# Fitting a minibinder to a DUF192 protein

This site on a bacterial DUF192 domain-containing protein posed a mixed chemical problem. Its methionines and aromatic rings offered nonpolar surface to bury, while its loops exposed backbone groups that need hydrogen-bond partners once water is displaced.

Target sequence: MIAKIGDSIIANNVKIASTTIDRMIGLMFKEKMVGFDALLIEPCNSIHTFFMCYAIDVVFLNKNYEVVKIIRNMKPWRLSAIYFRATKVLELQAGTLPENVSKGDKLVMHV

Starting minibinder, 64 residues: SDFFLIFVAKAEKKNPAKGRRLAELARRIMALAANGDPNDPEYRRETGSIFFEMLRIVREVENQ

Backbone model:
């Protein structure tokens, strides 16, 4: 699954966290993402980085895949605020979210 | 990764006692994060311990 904003590729291989436990654990304990370059978490309106080994770029999205909030380079052992308008979150390795991505942009998922 | 506040609300309907416990543990982590130094080993030990307890309870609620 590929994520785009306009013609810009955001991620080439999005993994979906499918169970409550998988969403809570997410990227914990791993030294890097292997086999995917972004994790989509749904439902989700707040995230943590407990037990993480690297920083991430975080994109909070509403039900229409519109960007509500961006947190860049979120370091391990942090907790985000609660973004009540968000229903899903895309997590990427820190530094991989293009700098021109901003609030209000629309993300499109392609199979 | 998901801090699962949406699940905590659902858990209270399914198992009120375990849902209330999850909500209490979430409030404790939120207080630690607001006031703590994320580089402090004691902060990491406390938040980690609480987070693993939350995981255990979530597993119990989902296996119910």
């Amino acid at each position: 699954m590929i994520a785009k904003i306009g013609d810009s590729i955001i991620a080439n291989n999005v993994k979906i966290a499918s169970t409550t436990i998988d969403r809570m654990i997410g990227l914990m304990f791993k030294e890097k993402m292997v086999g995917f370059d972004a994790l989509l978490i749904e439902p989700c309106n707040s995230i943590h980085t407990f037990f993480m080994c690297y920083a991430i770029d975080v994109v909070f999205l509403n039900k229409n895949y519109e960007v509500v909030k961006i947190i860049r380079n979120m370091k391990p052992w942090r907790l985000s605020a609660i973004y009540f308008r968000a229903t899903k979150v895309l997590e990427l390795q820190a530094g991989t979210l293009p700098e021109n991505v901003s609030k209000g942009d629309k993300l499109v998922m392609h199979v | 990764s998901d801090f699962f506040l949406i699940f905590v609300a659902k858990a209270e309907k399914k198992n009120p006692a375990k849902g209330r416990r999850l909500a209490e543990l979430a409030r404790r982590i939120m207080a630690l994060a607001a006031n703590g130094d994320p580089n402090d080993p004691e902060y990491r030990r406390e938040t980690g311990s609480i987070f693993f307890e939350m995981l255990r309870i979530v597993r119990e609620v989902e296996n119910q």

Each round placed one mutation in the working design, meaning the best binder so far. All structures and outcomes were computed, and none was confirmed by experiment.

## Round 1: F3W

Binder F3, in the N-terminal loop, paired backbones with target S46 and lay against I47 and L79. F3W shifted predicted binding very unfavorably. The tryptophan met target T20, R23 and P43 instead, the binder moved, and its S1 lost hydrogen bonds to the target backbone. The larger ring probably did not fit the original niche.

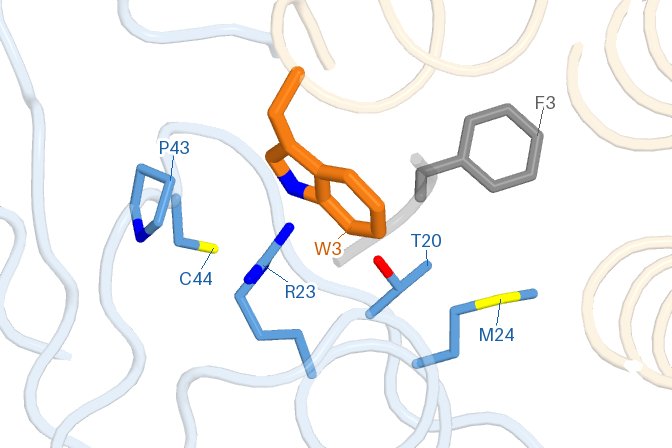
F3W near target T20, R23 and P43, with the old binder laid onto the new pose (old side chain gray, new orange, target residues blue). Only one of the repeated predictions is pictured each time, with dashes for its possible hydrogen bonds; the text follows the consensus of the predictions, so the two can differ.

## Round 2: R44F

R44, in the binder's third helix, rested on target W77. The binder bearing R44F was predicted to fall far below the working design. Phenylalanine still reached W77, but binder P38 no longer did, suggesting that a rigid ring disturbed the neighboring packing.

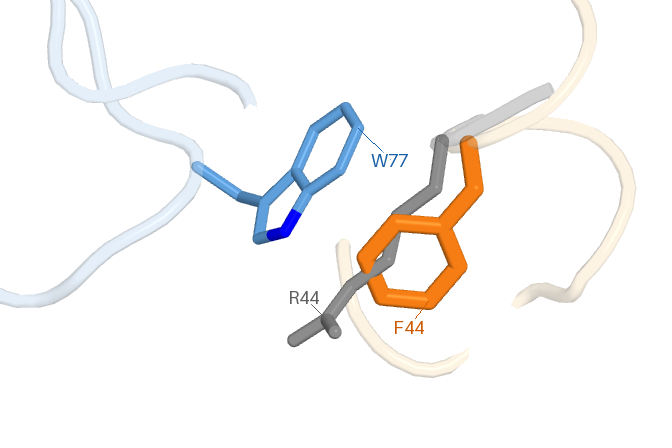
R44F beside target W77.

## Round 3: R44Q

R44Q put a neutral amide at the same contact with target W77. The predicted effect was neutral, and arginine stayed. Glutamine preserved the contact, so the positive charge seemed dispensable.

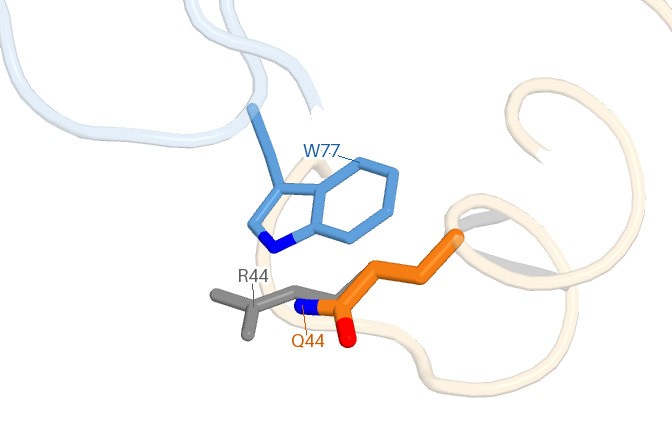
R44Q beside target W77.

## Round 4: F52L

Binder F52, in the third helix, leaned on target F51. F52L shifted predicted binding favorably and was carried forward. Leucine kept that contact, while binder Y43, T47 and L55 gained packing against target W77, F50 and I25, respectively, although binder E62 lost its hydrogen bond to target T20. A smaller nonpolar side chain may have let the helix settle better.

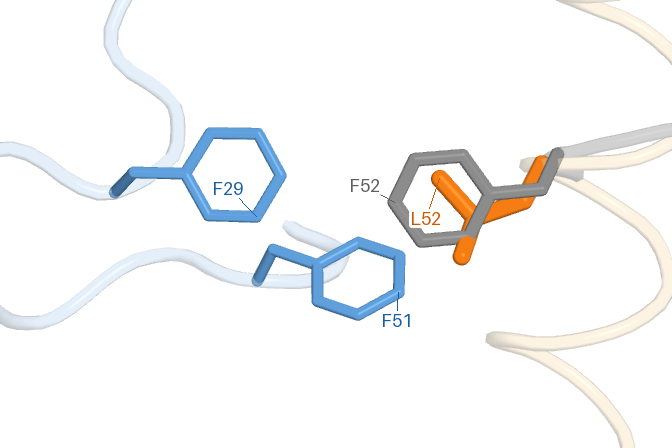
F52L with target F29 and F51.

## Round 5: G48S

Binder G48, in the third helix, only grazed target F51 and W77. The G48S variant greatly underperformed the working design in the prediction. Serine pressed against target F51, where there was probably little room for a side chain.

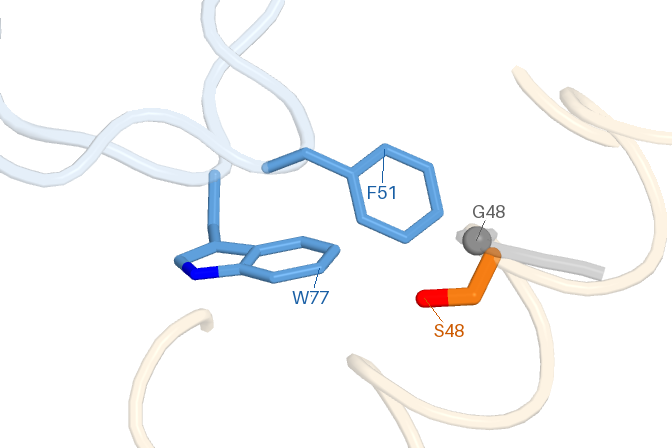
G48S with target F51 and W77.

## Round 6: E62N

E62, near the binder's C terminus, now hardly reached target T20. E62N was neutral for predicted binding and was not kept. Asparagine merely brushed target T20 and I21, consistent with a tolerant edge position.

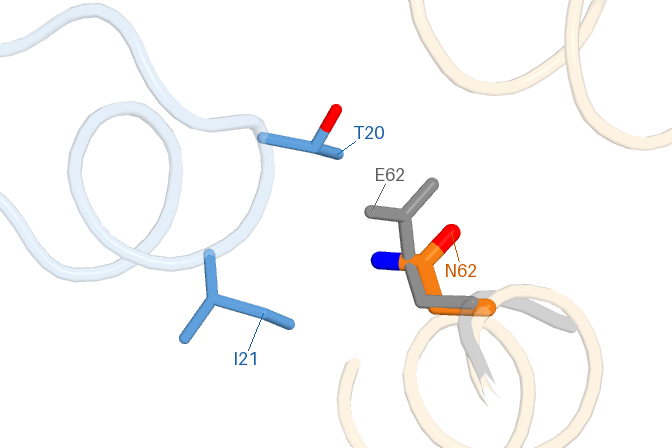
E62N near target T20 and I21.

## Round 7: F51S

The binder's own F51, in the third helix, sat among target M24, M28, H48 and F50. F51S sharply worsened predicted binding. No reliable pose emerged, but replacing the ring with a small polar group presumably left this largely nonpolar patch unfilled.

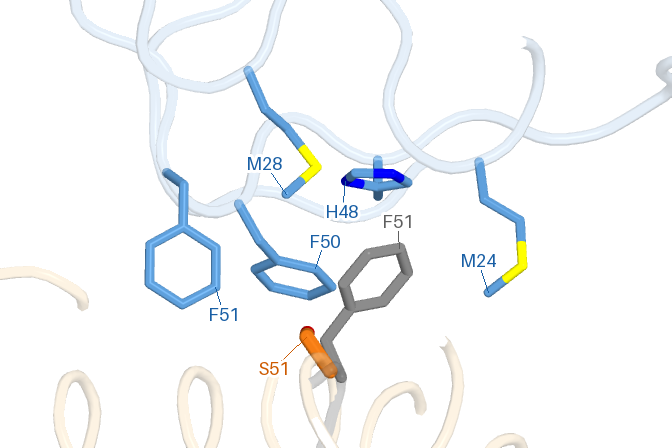
Binder F51S laid onto the earlier design's pose, with target M24, M28, H48 and F50.

## Round 8: T47Y

Binder T47, a helical turn earlier, touched target F50. With T47Y, the binder was predicted to trail the working design badly. Tyrosine still met F50, but the pose shifted, separating binder I29 from that ring and breaking the backbone bond between binder S1 and target H48. Excess bulk was the likely cause.

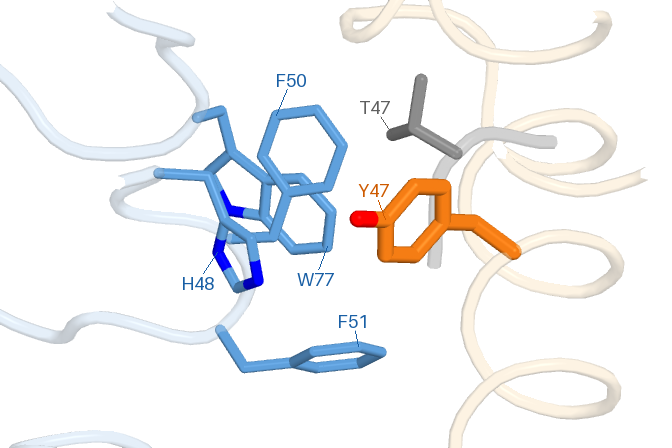
T47Y with target H48, F50, F51 and W77.

## Round 9: R44W

R44W replaced the binder arginine lying on target W77 with the largest aromatic side chain. The computed effect on binding was strongly unfavorable. The binder could not be placed with confidence, though the result echoed R44F and suggested that bulky rings fitted poorly here.

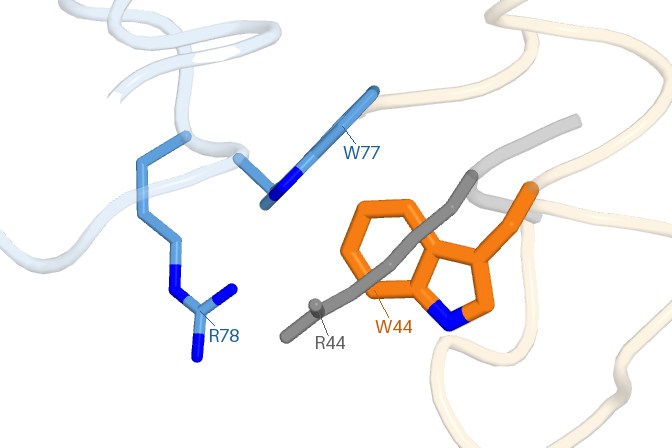
R44W with target W77 and R78.

## Round 10: G48L

G48L added a nonpolar branch where binder glycine had skimmed target F51 and W77. It moved predicted binding steeply downward. Leucine contacted target F51, but binder L52 lost that partner, and binder Y43 lost its hydrogen bond to target W77. Since serine had also fared badly, space probably mattered more than polarity.

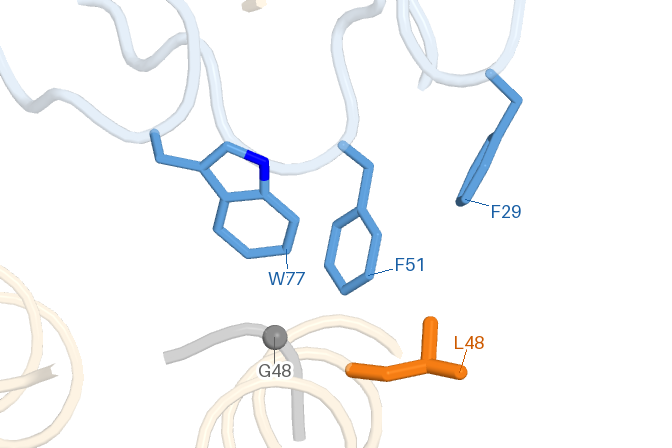
G48L with target F29, F51 and W77.

## Round 11: Y43F

Binder Y43, in the third helix, lay against target W77 and hydrogen-bonded to its backbone. The binder bearing Y43F fell far short of the working design in predicted binding. Without the hydroxyl, the bond vanished and the ring scarcely reached W77. That bond probably anchored this end of the helix.

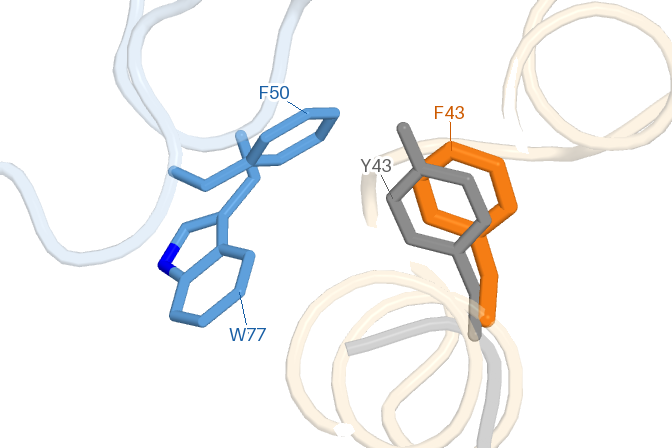
Y43F with target F50 and W77.

## Round 12: D2T

In the working design, D2 of the N-terminal loop made only glancing contact with target C44, S46 and H48. D2T had a neutral predicted effect and was set aside. Threonine paired backbones with target R23 and touched R23, M24 and C44, but these contacts brought no evident benefit.

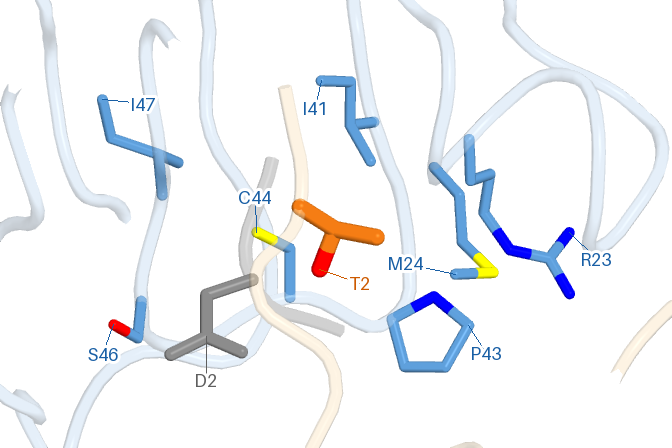
D2T with target R23, M24 and C44.

## Round 13: T47A

T47A shortened the binder threonine beside target F50. It left predicted binding where it was, and threonine stayed. Alanine still reached F50. Taken with T47Y, this suggested that the position needed a small side chain but no hydroxyl.

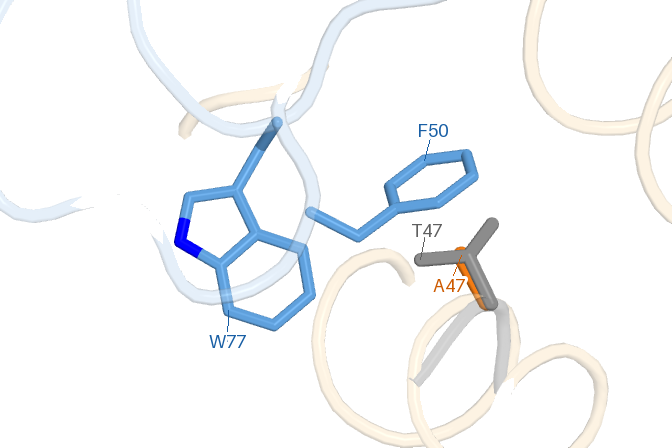
T47A with target F50 and W77.

## Round 14: P38W

Binder P38, in the loop before the third helix, contacted target W77 and R78. The P38W variant was predicted to perform like the working design and was not adopted. Tryptophan kept both partners, perhaps because this loop had room for extra bulk.

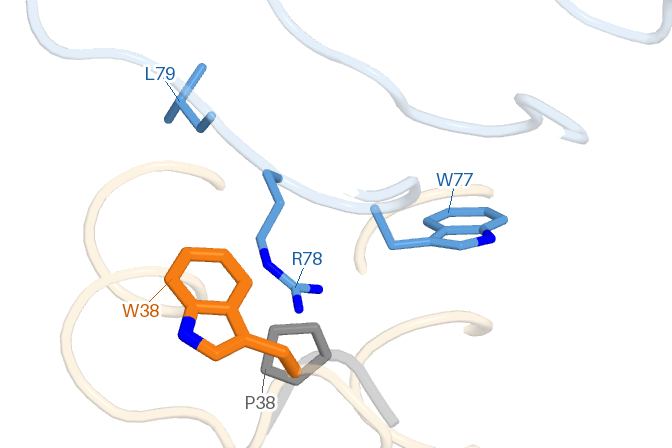
P38W with target W77, R78 and L79.

## Round 15: I29Y

Binder I29, in the second helix, nestled against target F50. The effect of I29Y on predicted binding was highly unfavorable. No dependable pose was available to explain it, though a long, polar-tipped ring may not have fitted the isoleucine's space.

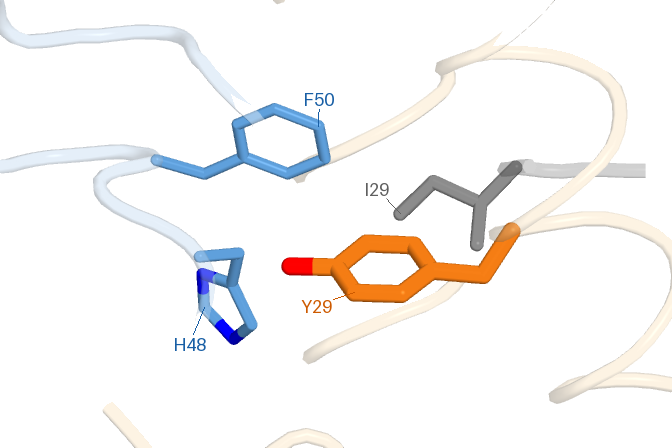
I29Y with target H48 and F50.

## Round 16: D2Q

D2Q replaced the binder aspartate that lightly touched target C44, S46 and H48. Predicted binding stayed about level, and aspartate remained. Glutamine hydrogen-bonded to the backbone of target P43, paired backbones with R23, and lay against R23 and C44. As with threonine, losing the negative charge appeared to matter little.

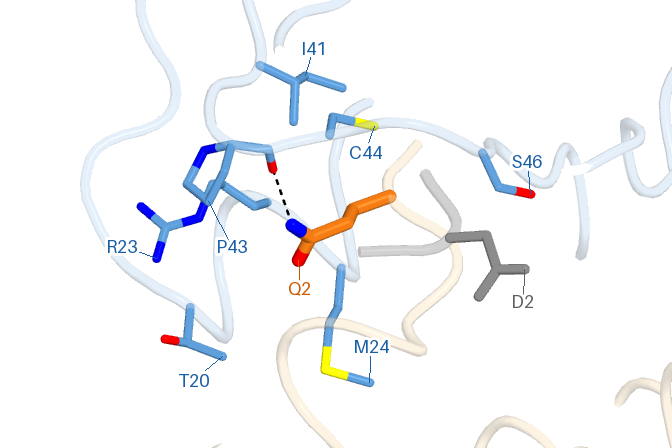
D2Q with target R23, P43 and C44.

## Round 17: R44H

R44H brought a smaller ring to the binder position resting on target W77. This variant underperformed the working design in the prediction, though less severely than the other rings had. Histidine still touched W77, so contacts alone did not explain the loss. The series suggested a preference for flexible chains over rings.

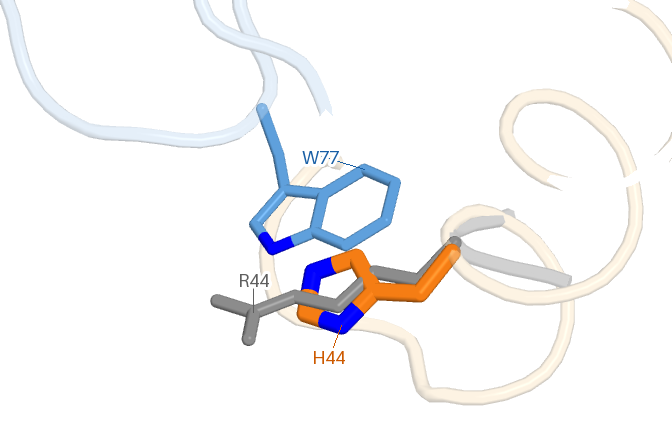
R44H beside target W77.

## Round 18: F4G

Binder F4, in the N-terminal loop, had touched target M24 at the start but had no consistent partner in the working design. F4G was favorable for predicted binding and was carried forward. Glycine only grazed target N45 and S46, while binder E62 regained its hydrogen bond to target T20. Removing an idle ring, or freeing the backbone, may have eased the loop's fit.

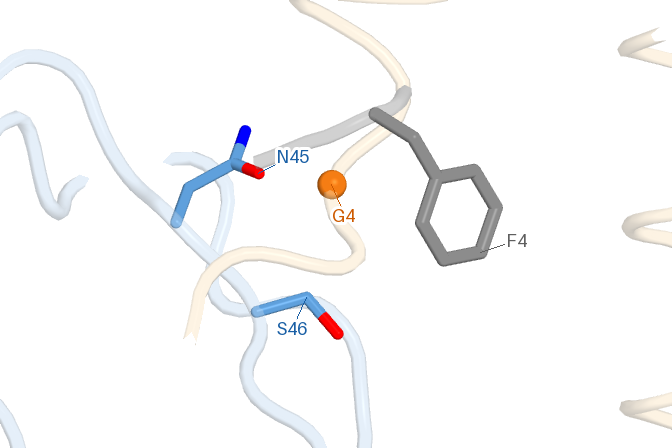
F4G near target N45 and S46, with the old binder laid onto the new pose.

## Round 19: F7A

Binder F7, in the first helix, lay against target T20 and M24. Placed in the working design, F7A shifted predicted binding favorably and was kept. Alanine hardly reached either residue, but binder D2 gained contact with target M24 and a backbone hydrogen bond to H48, while losing a salt bridge to target R23. Binder F3 gained packing against target S46. Less bulk probably let the N-terminal loop seat better.

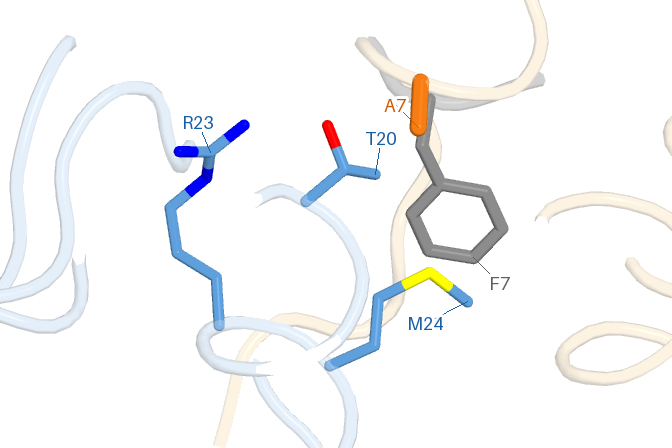
F7A with target T20, R23 and M24.

## What this target wanted

The best design combined F52L, F4G and F7A, and its predicted binding was far better than that of the start, with a confidently modelled interface.

Final sequence: SDFGLIAVAKAEKKNPAKGRRLAELARRIMALAANGDPNDPEYRRETGSIFLEMLRIVREVENQ

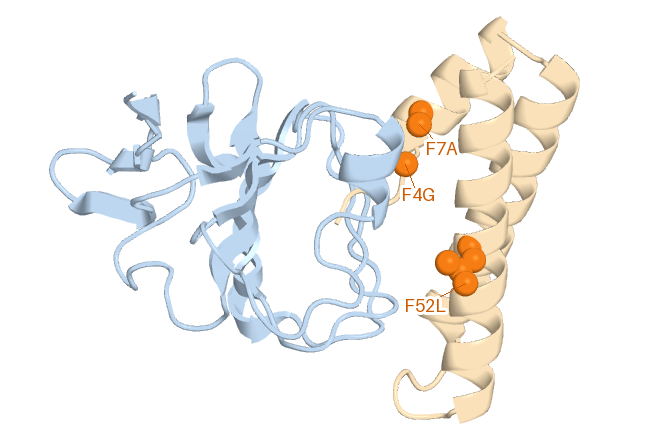
The final complex, with the target pale blue, the binder pale orange and the side chains that differ from the start as orange spheres.

The predictions favored an N-terminal loop bonded to the target's backbone, with binder S1 engaging target I25, L27 and H48, and binder F3 lying along target S46, I47 and L79. Nearby, glycine at binder position 4 and alanine at 7 were preferred to phenylalanine.

Along the helices, they favored binder F51 in the patch around target M24 and M28, isoleucine at 29 against target F50, and leucine at 52 against target F51. Beside target W77, they favored the hydroxyl of binder Y43 and a flexible arginine or glutamine at 44. Binder position 48 did best as glycine and 47 as a small residue, while 2, 38 and 62 tolerated the substitutions tried.

The changes to avoid, according to the predictions, were stripping the ring from binder F51 or the hydroxyl from Y43, placing rings at 44, and adding bulk at 3, 29, 47 or 48.